# Tracing changes in an antibody Fv designed against a thiamine-binding domain protein

The starting design was an antibody Fv, a pair of heavy-chain and light-chain variable domains, set against a thiamine-binding protein domain-containing protein. All structures described here were computed, and the binding outcomes were predicted from those models rather than measured.

Target sequence: MLVAFSVAPSGTGPKGGDNPEASVHDAVAAAVRIVRESGLPNRTDSMFTTIEGDWDECMDVIKRATEAVGEYGSRVALVLKADVRPGHTGEMTGKLERLEAALDAQA

Starting design: VH: EVQLVESGGGLVQPGGSLRLSCAASGFTLSSYQMHWVRQAPGKGLEWVASILLDLGYIYYADSVKGRFTISADTSKNTAYLQMNSLRAEDTAVYYCARDNEELGHALDYWGQGTLVTVSS VL: DIQMTQSPSSLSASVGDRVTITCRASQSNVYSVAWYQQKPGKAPKLLIYSNSNLQSGVPSRFSGSRSGTDFTLTISSLQPEDFATYYCQQMKNGKITFGQGTKVEIK

The two are predicted to dock like this:
């Protein structure tokens, strides 16, 4: 499955410093590190981190990323969207390639 | 065209130092994780070090930790491997390779390698 | 740390044979494996990424699969140009592990 998610801290946490912007940057960096160390196919853009794997693999990574962000606040907001396609892999790049091919064919 | 070109290999005595360069073209180095992988004569592939440039994270194999330093100069689109306290077992062809995280951290482009020989 | 145990270490086969190479991960949290071909005096070339996805320009006789901790590269009909050494690779916790390699010789 393909899962896009976003995590954000709010309030004060044990790793948060005096500068709220620096604390948010550190929280995001900690979450992205967990994703990039997971071994799953991944991509991070300005709004979301996207991962590809099985249910348990993806949810384990998202849980660990959420917990890491939780060190920087008293509350963590998690938003995710999953595209569940049993028996499909390589969707991280293949979905966009199929869209691009369809757009070209319409011309 | 994506290319990686290693340079700086050569013959060095035990305890000596060498600096390897990996010049990248056709992509922005700071957008990828870069790896050094070595291969001793007649042996398999051994991962050495990597740098995740956008977040500044650096990783080393235990066999080189404390002796080797990975770095990059984004203005030159070039990664480096500083090798200190060299030993005979460091004799290998050294490759740089680009990690593509969207491909599950597959190394999609490799340089041709540079030979390091550590011998008295 | 994670080990990738690759087997066999070498094999000989005839043109047209089906060849299977296996990597076993030491831990169940290895999610994504890549396969490489290396010819003498050349850099490794990516064949398969994320267990089963064919890299662009790689012949369709190459395929990959996963069953639990076992990862498999298959060549459905061996060709003379497939004489090479093959490696599996994974990444976890920011560190890469390769299998020991399999040398494929054509009879």
């Amino acid at each position: 499955m393909l899962v896009a998610f976003s995590v954000a801290p709010s309030g004060t946490g044990p790793k948060g410093g005096d500068n709220p912007e620096a604390s948010v940057h550190d929280a995001v960096a900690a979450a992205v590190r967990i994703v990039r160390e997971s071994g799953l196919p991944n991509r991070t853009d300005s709004m979301f981190t996207t991962i590809e794997g099985d249910w348990d693999e993806c949810m384990d990574v998202i849980k660990r990323a959420t917990e890491a962000v939780g060190e920087y606040g008293s509350r963590v907001a998690l938003v995710l969207k999953a595209d569940v396609r049993p028996g499909h892999t390589g969707e991280m790049t293949g979905k966009l390639e199929r869209l691009e091919a369809a757009l070209d064919a319409q011309a | 065209e994506v290319q990686l070109v290693e340079s700086g290999g050569g013959l060095v005595q035990p305890g000596g130092s060498l600096r390897l360069s990996c010049a990248a073209s056709g992509f922005t180095l700071s957008s990828y994780q870069m790896h050094w992988v070595r291969q001793a004569p007649g042996k398999g592939l051994e991962w050495v070090a990597s740098i995740l440039l956008d977040l500044g994270y650096i990783y080393y194999a235990d066999s080189v930790k404390g002796r080797f330093t990975i770095s990059a100069d984004t203005s030159k689109n070039t990664a480096y491997l500083q090798m200190n306290s060299l030993r005979a077992e460091d004799t290998a062809v050294y490759y740089c390779a680009r990690d593509n995280e969207e491909l599950g951290h597959a190394l999609d482009y490799w340089g041709q390698g540079t030979l390091v020989t550590v011998s008295s | 740390d994670i080990q990738m145990t690759q087997s066999p270490s070498s094999l000989s086969a005839s043109v047209g044979d089906r060849v299977t190479i296996t990597c076993r991960a030491s831990q169940s949290n290895v999610y994504s494996v890549a396969w490489y071909q290396q010819k003498p005096g050349k850099a490794p070339k990516l064949l398969i990424y994320s267990n089963s996805n064919l890299q662009s320009g790689v012949p369709s006789r190459f395929s990959g699969s996963r069953s639990g901790t076992d990862f498999t590269l298959t060549i459905s009909s061996l060709q003379p140009e497939d004489f090479a050494t093959y490696y599996c690779q994974q990444m976890k916790n920011g560190k890469i592990t390769f299998g020991q390699g399999t040398k494929v010789e054509i009879k």

Residues are numbered sequentially along each chain, not by an antibody convention.

The Fv sat over a target helix bearing R33, R36, E37 and S38, the following G39–P41 loop, and a strand containing N42 and R43. Heavy-chain CDR-H2 lay along the helix, while CDR-H3 reached across the loop and formed backbone hydrogen bonds with target N42. Light-chain CDR-L3 met the end of the helix, and other light-chain residues reached target L40, E57 and T89. This design was the first reference, the running best on which a mutant was built and against which it was judged.

## 1. Heavy-chain Y57→W

Predicted affinity increased with heavy-chain Y57→W in CDR-H2. Tyrosine had rested against target R33, whereas tryptophan spread across V32, R33 and R36. Its broader ring probably covered more of the helix, including the nonpolar stems of the arginines. Heavy-chain D54 lost its salt bridge to target R36, and heavy-chain L55 its contact with V32, but the mutant still became the reference.

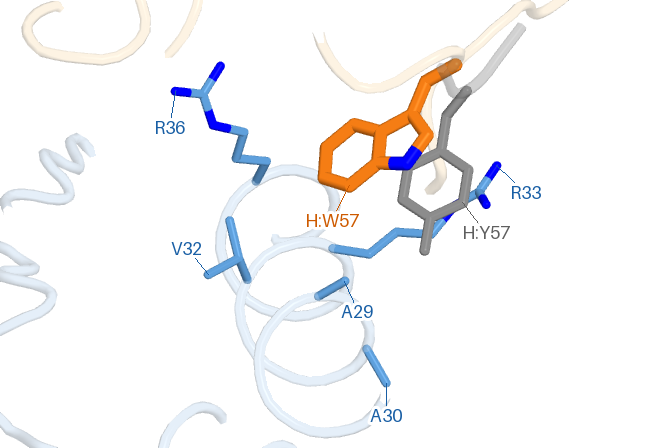
Heavy-chain Y57→W beside target V32, R33 and R36, with the old side chain gray, the new one orange and target residues blue. Each close-up shows one of several predicted models, with close polar atoms joined by dashes; only those that persist from model to model count as bonds in the text.

## 2. Heavy-chain Q33→Y

With heavy-chain Q33→Y in CDR-H1, the modelled interface improved. Glutamine had made no lasting contact, but tyrosine hydrogen-bonded to the backbone of target R36, plausibly because its long, rigid ring held a hydroxyl within reach. Nearby, heavy-chain E101 traded packing for a hydrogen bond at target N42, heavy-chain E102 lost its backbone bond there, and heavy-chain L52 came off R36. The change was kept.

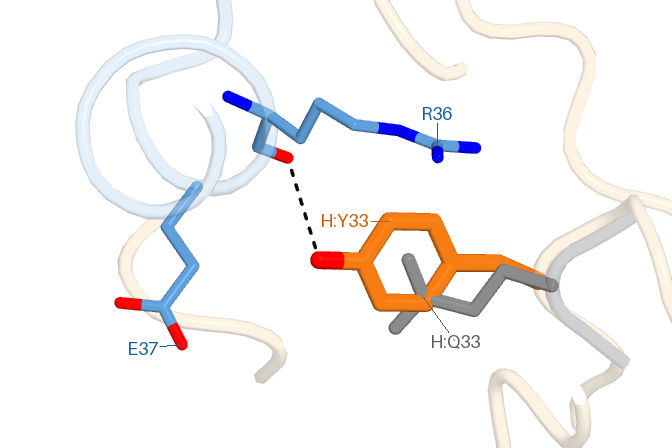
Heavy-chain Q33→Y with target R36 and E37.

## 3. Heavy-chain L55→A / heavy-chain I58→T / light-chain N93→L

The predicted effect of heavy-chain L55→A / heavy-chain I58→T / light-chain N93→L was positive. In CDR-H2, alanine gave up the contact that L55 had by then made with target R36, and heavy-chain L52 settled back against that arginine. Heavy-chain position 58 had no stable contact before or after, and light-chain position 93 retained its backbone bond to target E37. No single change could be credited, and all three were carried forward.

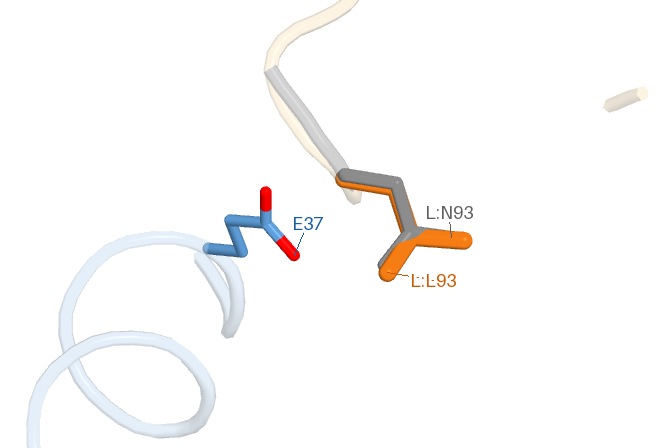
Light-chain N93→L next to target E37.

## 4. Light-chain S32→H

Computed binding went down sharply with light-chain S32→H in CDR-L1. Serine had only grazed target G39 and P41, while histidine pressed against L40 and P41 and hydrogen-bonded to E57. Light-chain N53 gained a bond to the target G90 backbone, but light-chain K92 stopped packing against S38. The added contacts did not account for the decline, though the ring may have crowded the loop. The reference stood.

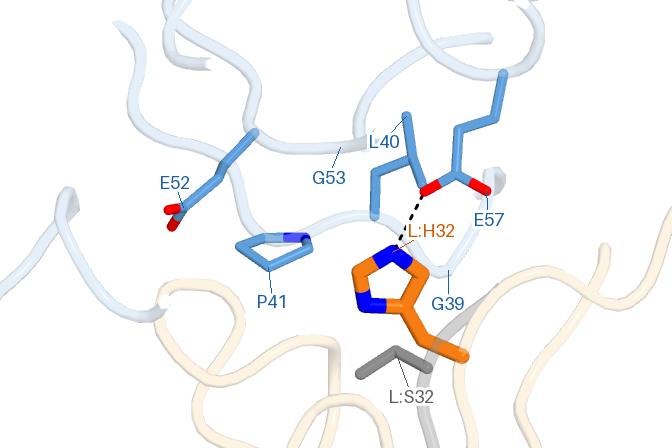
Light-chain S32→H among target G39, L40, P41 and E57.

## 5. Heavy-chain G104→N

Heavy-chain G104→N in CDR-H3 was far inferior by the score. Glycine had skimmed the target G39–P41 loop. Asparagine leaned on G39 and bonded to its backbone, and the Fv shifted. Although new contacts formed along the helix, heavy-chain Y33 and E101 lost their bonds to the backbone at target R36 and N42, respectively. There seemed to be too little room for a side chain in the original pose, and glycine stayed.

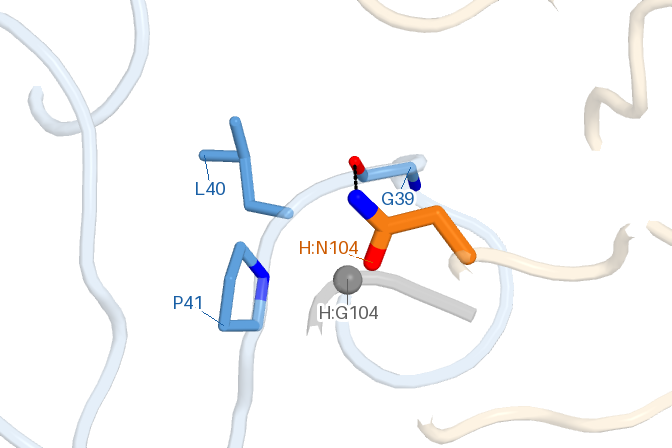
Heavy-chain G104→N at target G39, L40 and P41.

## 6. Heavy-chain L52→Q

After heavy-chain L52→Q in CDR-H2, predicted affinity decreased. Leucine had nestled against target R36, which glutamine scarcely reached. Heavy-chain E101 picked up packing there, but heavy-chain Y33 lost its bond to the R36 backbone. A nonpolar side chain probably suited the arginine's hydrocarbon stem better than an amide did, and leucine was retained.

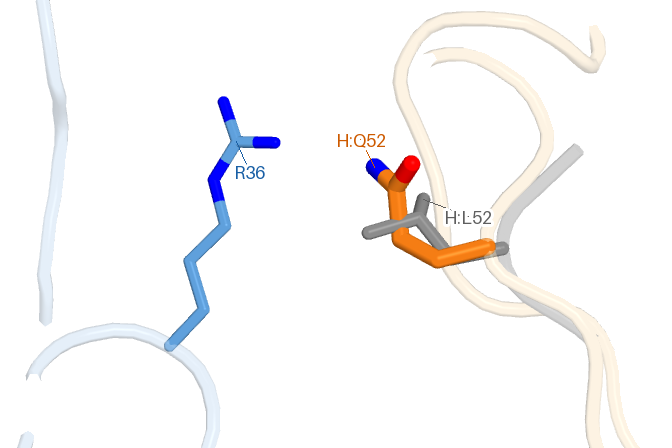
Heavy-chain L52→Q alongside target R36.

## 7. Heavy-chain E101→D

The modelled interface deteriorated greatly with heavy-chain E101→D in CDR-H3. Aspartate preserved both the salt bridge to target R36 and the backbone bond to N42, and further contacts appeared at both residues. The contacts therefore did not explain the result. The shorter side chain may have held them in a less favorable geometry. The change was dropped.

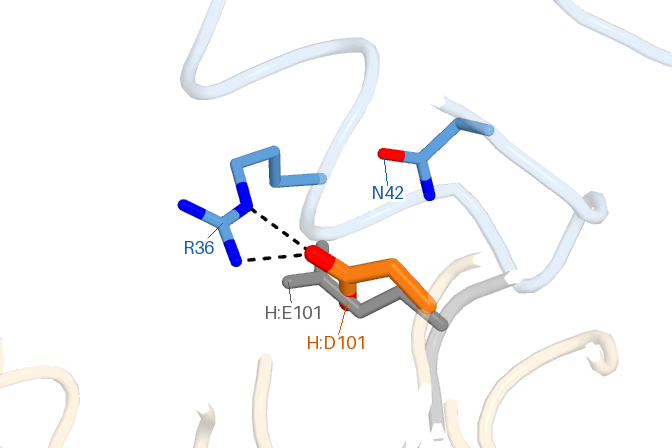
Heavy-chain E101→D with target R36 and N42.

## 8. Heavy-chain Y59→Q / light-chain N53→H / light-chain L93→H

Together, heavy-chain Y59→Q / light-chain N53→H / light-chain L93→H had a strongly negative predicted effect. In the reference, heavy-chain Y59 and the light-chain L93 backbone had hydrogen-bonded to target E37, and light-chain N53 to T89. The mutant could not be placed reliably on the target, so its contacts and the share of each change remained unknown. None was kept.

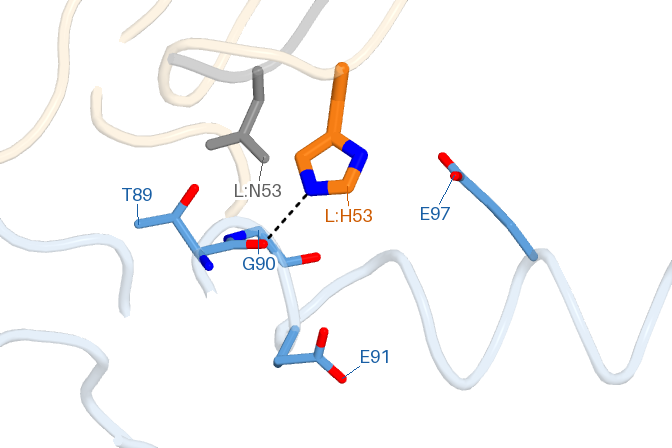
Light-chain N53→H near target T89, G90, E91 and E97.

## 9. Heavy-chain G104→A

Predicted affinity decreased steeply with heavy-chain G104→A. Where glycine had lightly brushed the target loop, alanine's methyl group met P41, and no other contact changed. So large a penalty for so small an addition suggested that CDR-H3 needed either a very close approach or a backbone shape that only glycine adopts easily. The reference was unchanged.

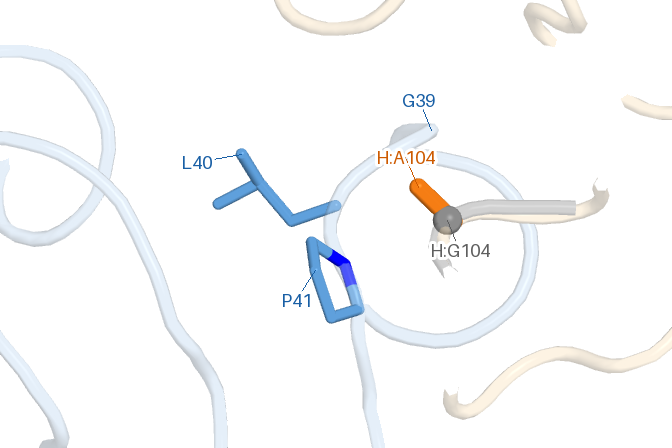
Heavy-chain G104→A facing target G39, L40 and P41.

## 10. Heavy-chain G104→F / heavy-chain H105→Q / light-chain G94→R

The mutant carrying heavy-chain G104→F / heavy-chain H105→Q / light-chain G94→R was markedly inferior by the score. Previously, heavy-chain G104 had bordered the target loop, heavy-chain H105 had lain against G39, and light-chain G94 had just reached E37. No dependable pose emerged. Phenylalanine at heavy-chain position 104 was a plausible cause, given the single mutants there, but it was not isolated. The set was discarded.

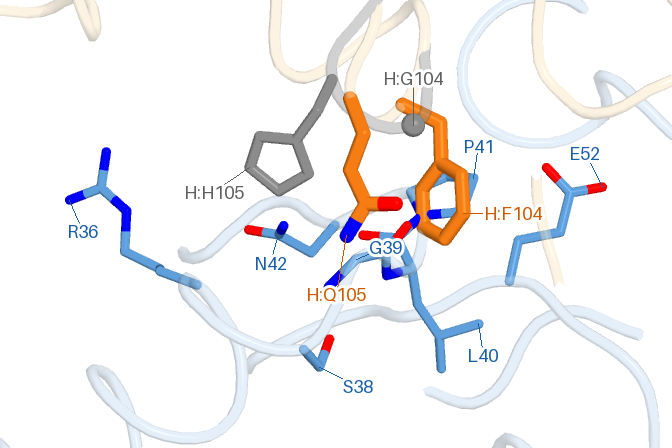
Heavy-chain G104→F / H105→Q laid onto the reference pose, near target R36, G39, P41 and N42.

## 11. Heavy-chain G104→V / light-chain Y31→V / light-chain N53→D

Computed binding went far down with heavy-chain G104→V / light-chain Y31→V / light-chain N53→D. These changes put a branched side chain beside the target loop, removed a tyrosine that had contacted target L40, E57 and D60, and charged a hydrogen-bonding partner of T89. Any of them could have contributed, and the pose was too uncertain to reveal new contacts. The reference remained.

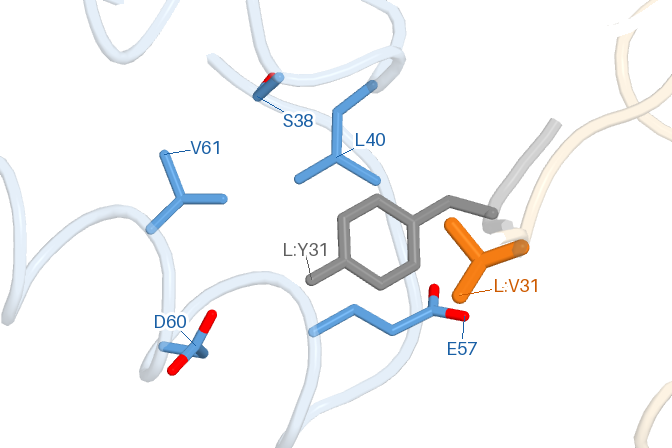
Light-chain Y31→V superimposed on the reference pose, with target L40, E57, D60 and V61.

## 12. Heavy-chain L52→G / heavy-chain G104→D / light-chain Y49→T

Under heavy-chain L52→G / heavy-chain G104→D / light-chain Y49→T, the modelled interface deteriorated severely. The leucine had supported target R36, the glycine had adjoined the loop, and the framework tyrosine had made only glancing contact with target T93. The mutant had no trustworthy pose. Both heavy-chain positions had already proved sensitive, but the effects could not be separated here, and nothing was carried forward.

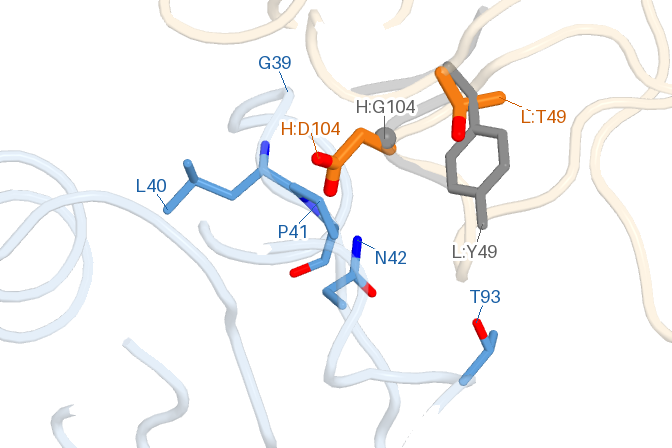
Heavy-chain G104→D / light-chain Y49→T placed on the reference pose, with target G39–N42 and T93.

## 13. Heavy-chain Y59→R

Heavy-chain Y59→R in CDR-H2 had a large negative predicted effect. Tyrosine had both lain against target E37 and hydrogen-bonded to it. Arginine formed a salt bridge with E37 but brought its positive charge close to target R33, and heavy-chain Y33 lost its bond to the R36 backbone. Repulsion and lost packing probably outweighed the new ion pair. Tyrosine stayed.

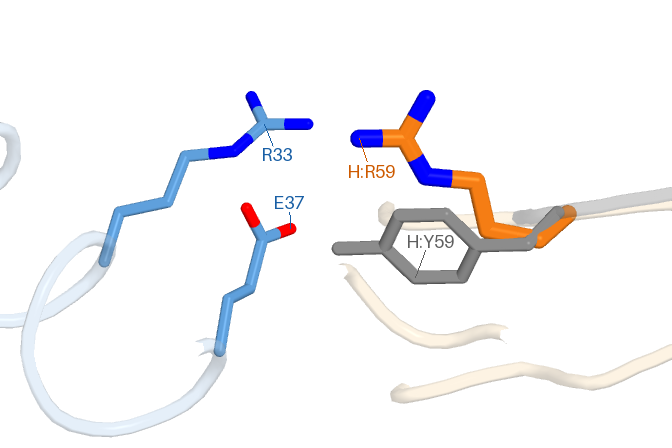
Heavy-chain Y59→R beside target R33 and E37.

## 14. Light-chain L93→K

Predicted affinity was essentially unchanged by light-chain L93→K in CDR-L3. Lysine made the same backbone-to-backbone hydrogen bond with target E37 as leucine, and asparagine before it. Because this contact ran through the main chain, the side chain apparently mattered little. The reference kept leucine.

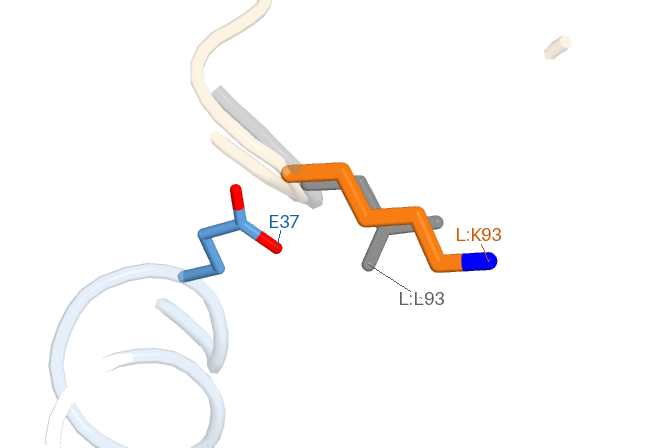
Light-chain L93→K next to target E37.

## 15. Heavy-chain E101→S

Computed binding went down with heavy-chain E101→S. Serine kept the backbone bond to target N42 and added hydrogen bonding and packing there, but the salt bridge to R36 disappeared, as did the contact of heavy-chain L52 with that arginine. Those losses may have mattered, yet aspartate had kept the bridge and fared worse, so charge alone could not explain the preference. Glutamate was retained.

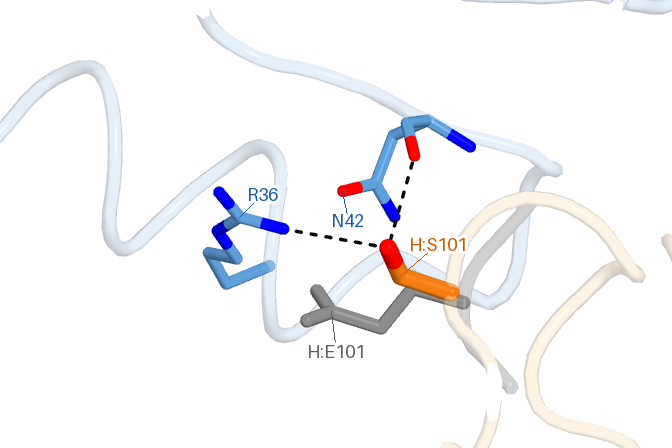
Heavy-chain E101→S with target R36 and N42.

## 16. Light-chain Y31→W

Light-chain Y31→W in CDR-L1 was about level with the reference by the score. Tyrosine had covered target L40 and E57 and hydrogen-bonded to D60. Tryptophan lost that bond but extended the packing to D60 and V61, and light-chain K92 no longer sat near the like charge of target R64. Gains and losses apparently balanced, and the change was not adopted.

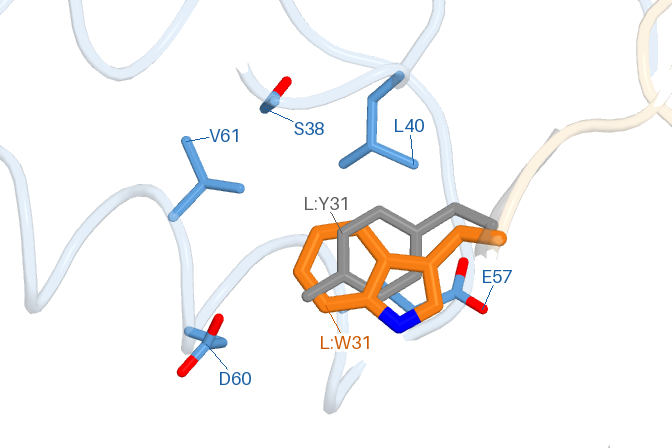
Light-chain Y31→W among target L40, E57, D60 and V61.

## The resulting design

The best design was mutant 3, which carried heavy-chain Q33→Y / L55→A / Y57→W / I58→T and light-chain N93→L. It was far superior to the start by the score, although its interface was predicted with only moderate confidence.

Final design: VH: EVQLVESGGGLVQPGGSLRLSCAASGFTLSSYYMHWVRQAPGKGLEWVASILLDAGWTYYADSVKGRFTISADTSKNTAYLQMNSLRAEDTAVYYCARDNEELGHALDYWGQGTLVTVSS VL: DIQMTQSPSSLSASVGDRVTITCRASQSNVYSVAWYQQKPGKAPKLLIYSNSNLQSGVPSRFSGSRSGTDFTLTISSLQPEDFATYYCQQMKLGKITFGQGTKVEIK

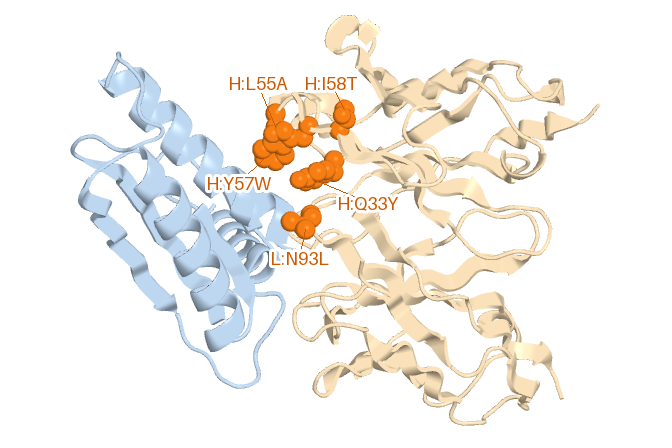
The whole final complex, with the target pale blue, the binder pale orange and side chains that differ from the start as orange spheres.

## What this target wanted from a binder

The predictions favored aromatic and nonpolar side chains along the target helix: heavy-chain W57 over R33 and R36, heavy-chain L52 against R36, and tyrosines at heavy-chain positions 33 and 59 to hydrogen-bond with the R36 backbone and E37. At heavy-chain position 101, which linked target R36 and N42, they preferred glutamate to aspartate or serine.

Opposite the target G39–P41 loop, they favored small residues, namely heavy-chain G104 and light-chain S32. Light-chain position 31 accepted tyrosine or tryptophan, and position 93 leucine or lysine. Heavy-chain E102 and light-chain R66 supplied salt bridges to target R43 and E57, and light-chain S52 and N53 bonded to T89, though none of these was tested alone.

The models argued against adding bulk beside the loop, replacing heavy-chain L52 with a polar amide, or putting positive charge near target R33. Extra contacts alone were a poor guide, since several mutants gained them while predicted affinity fell.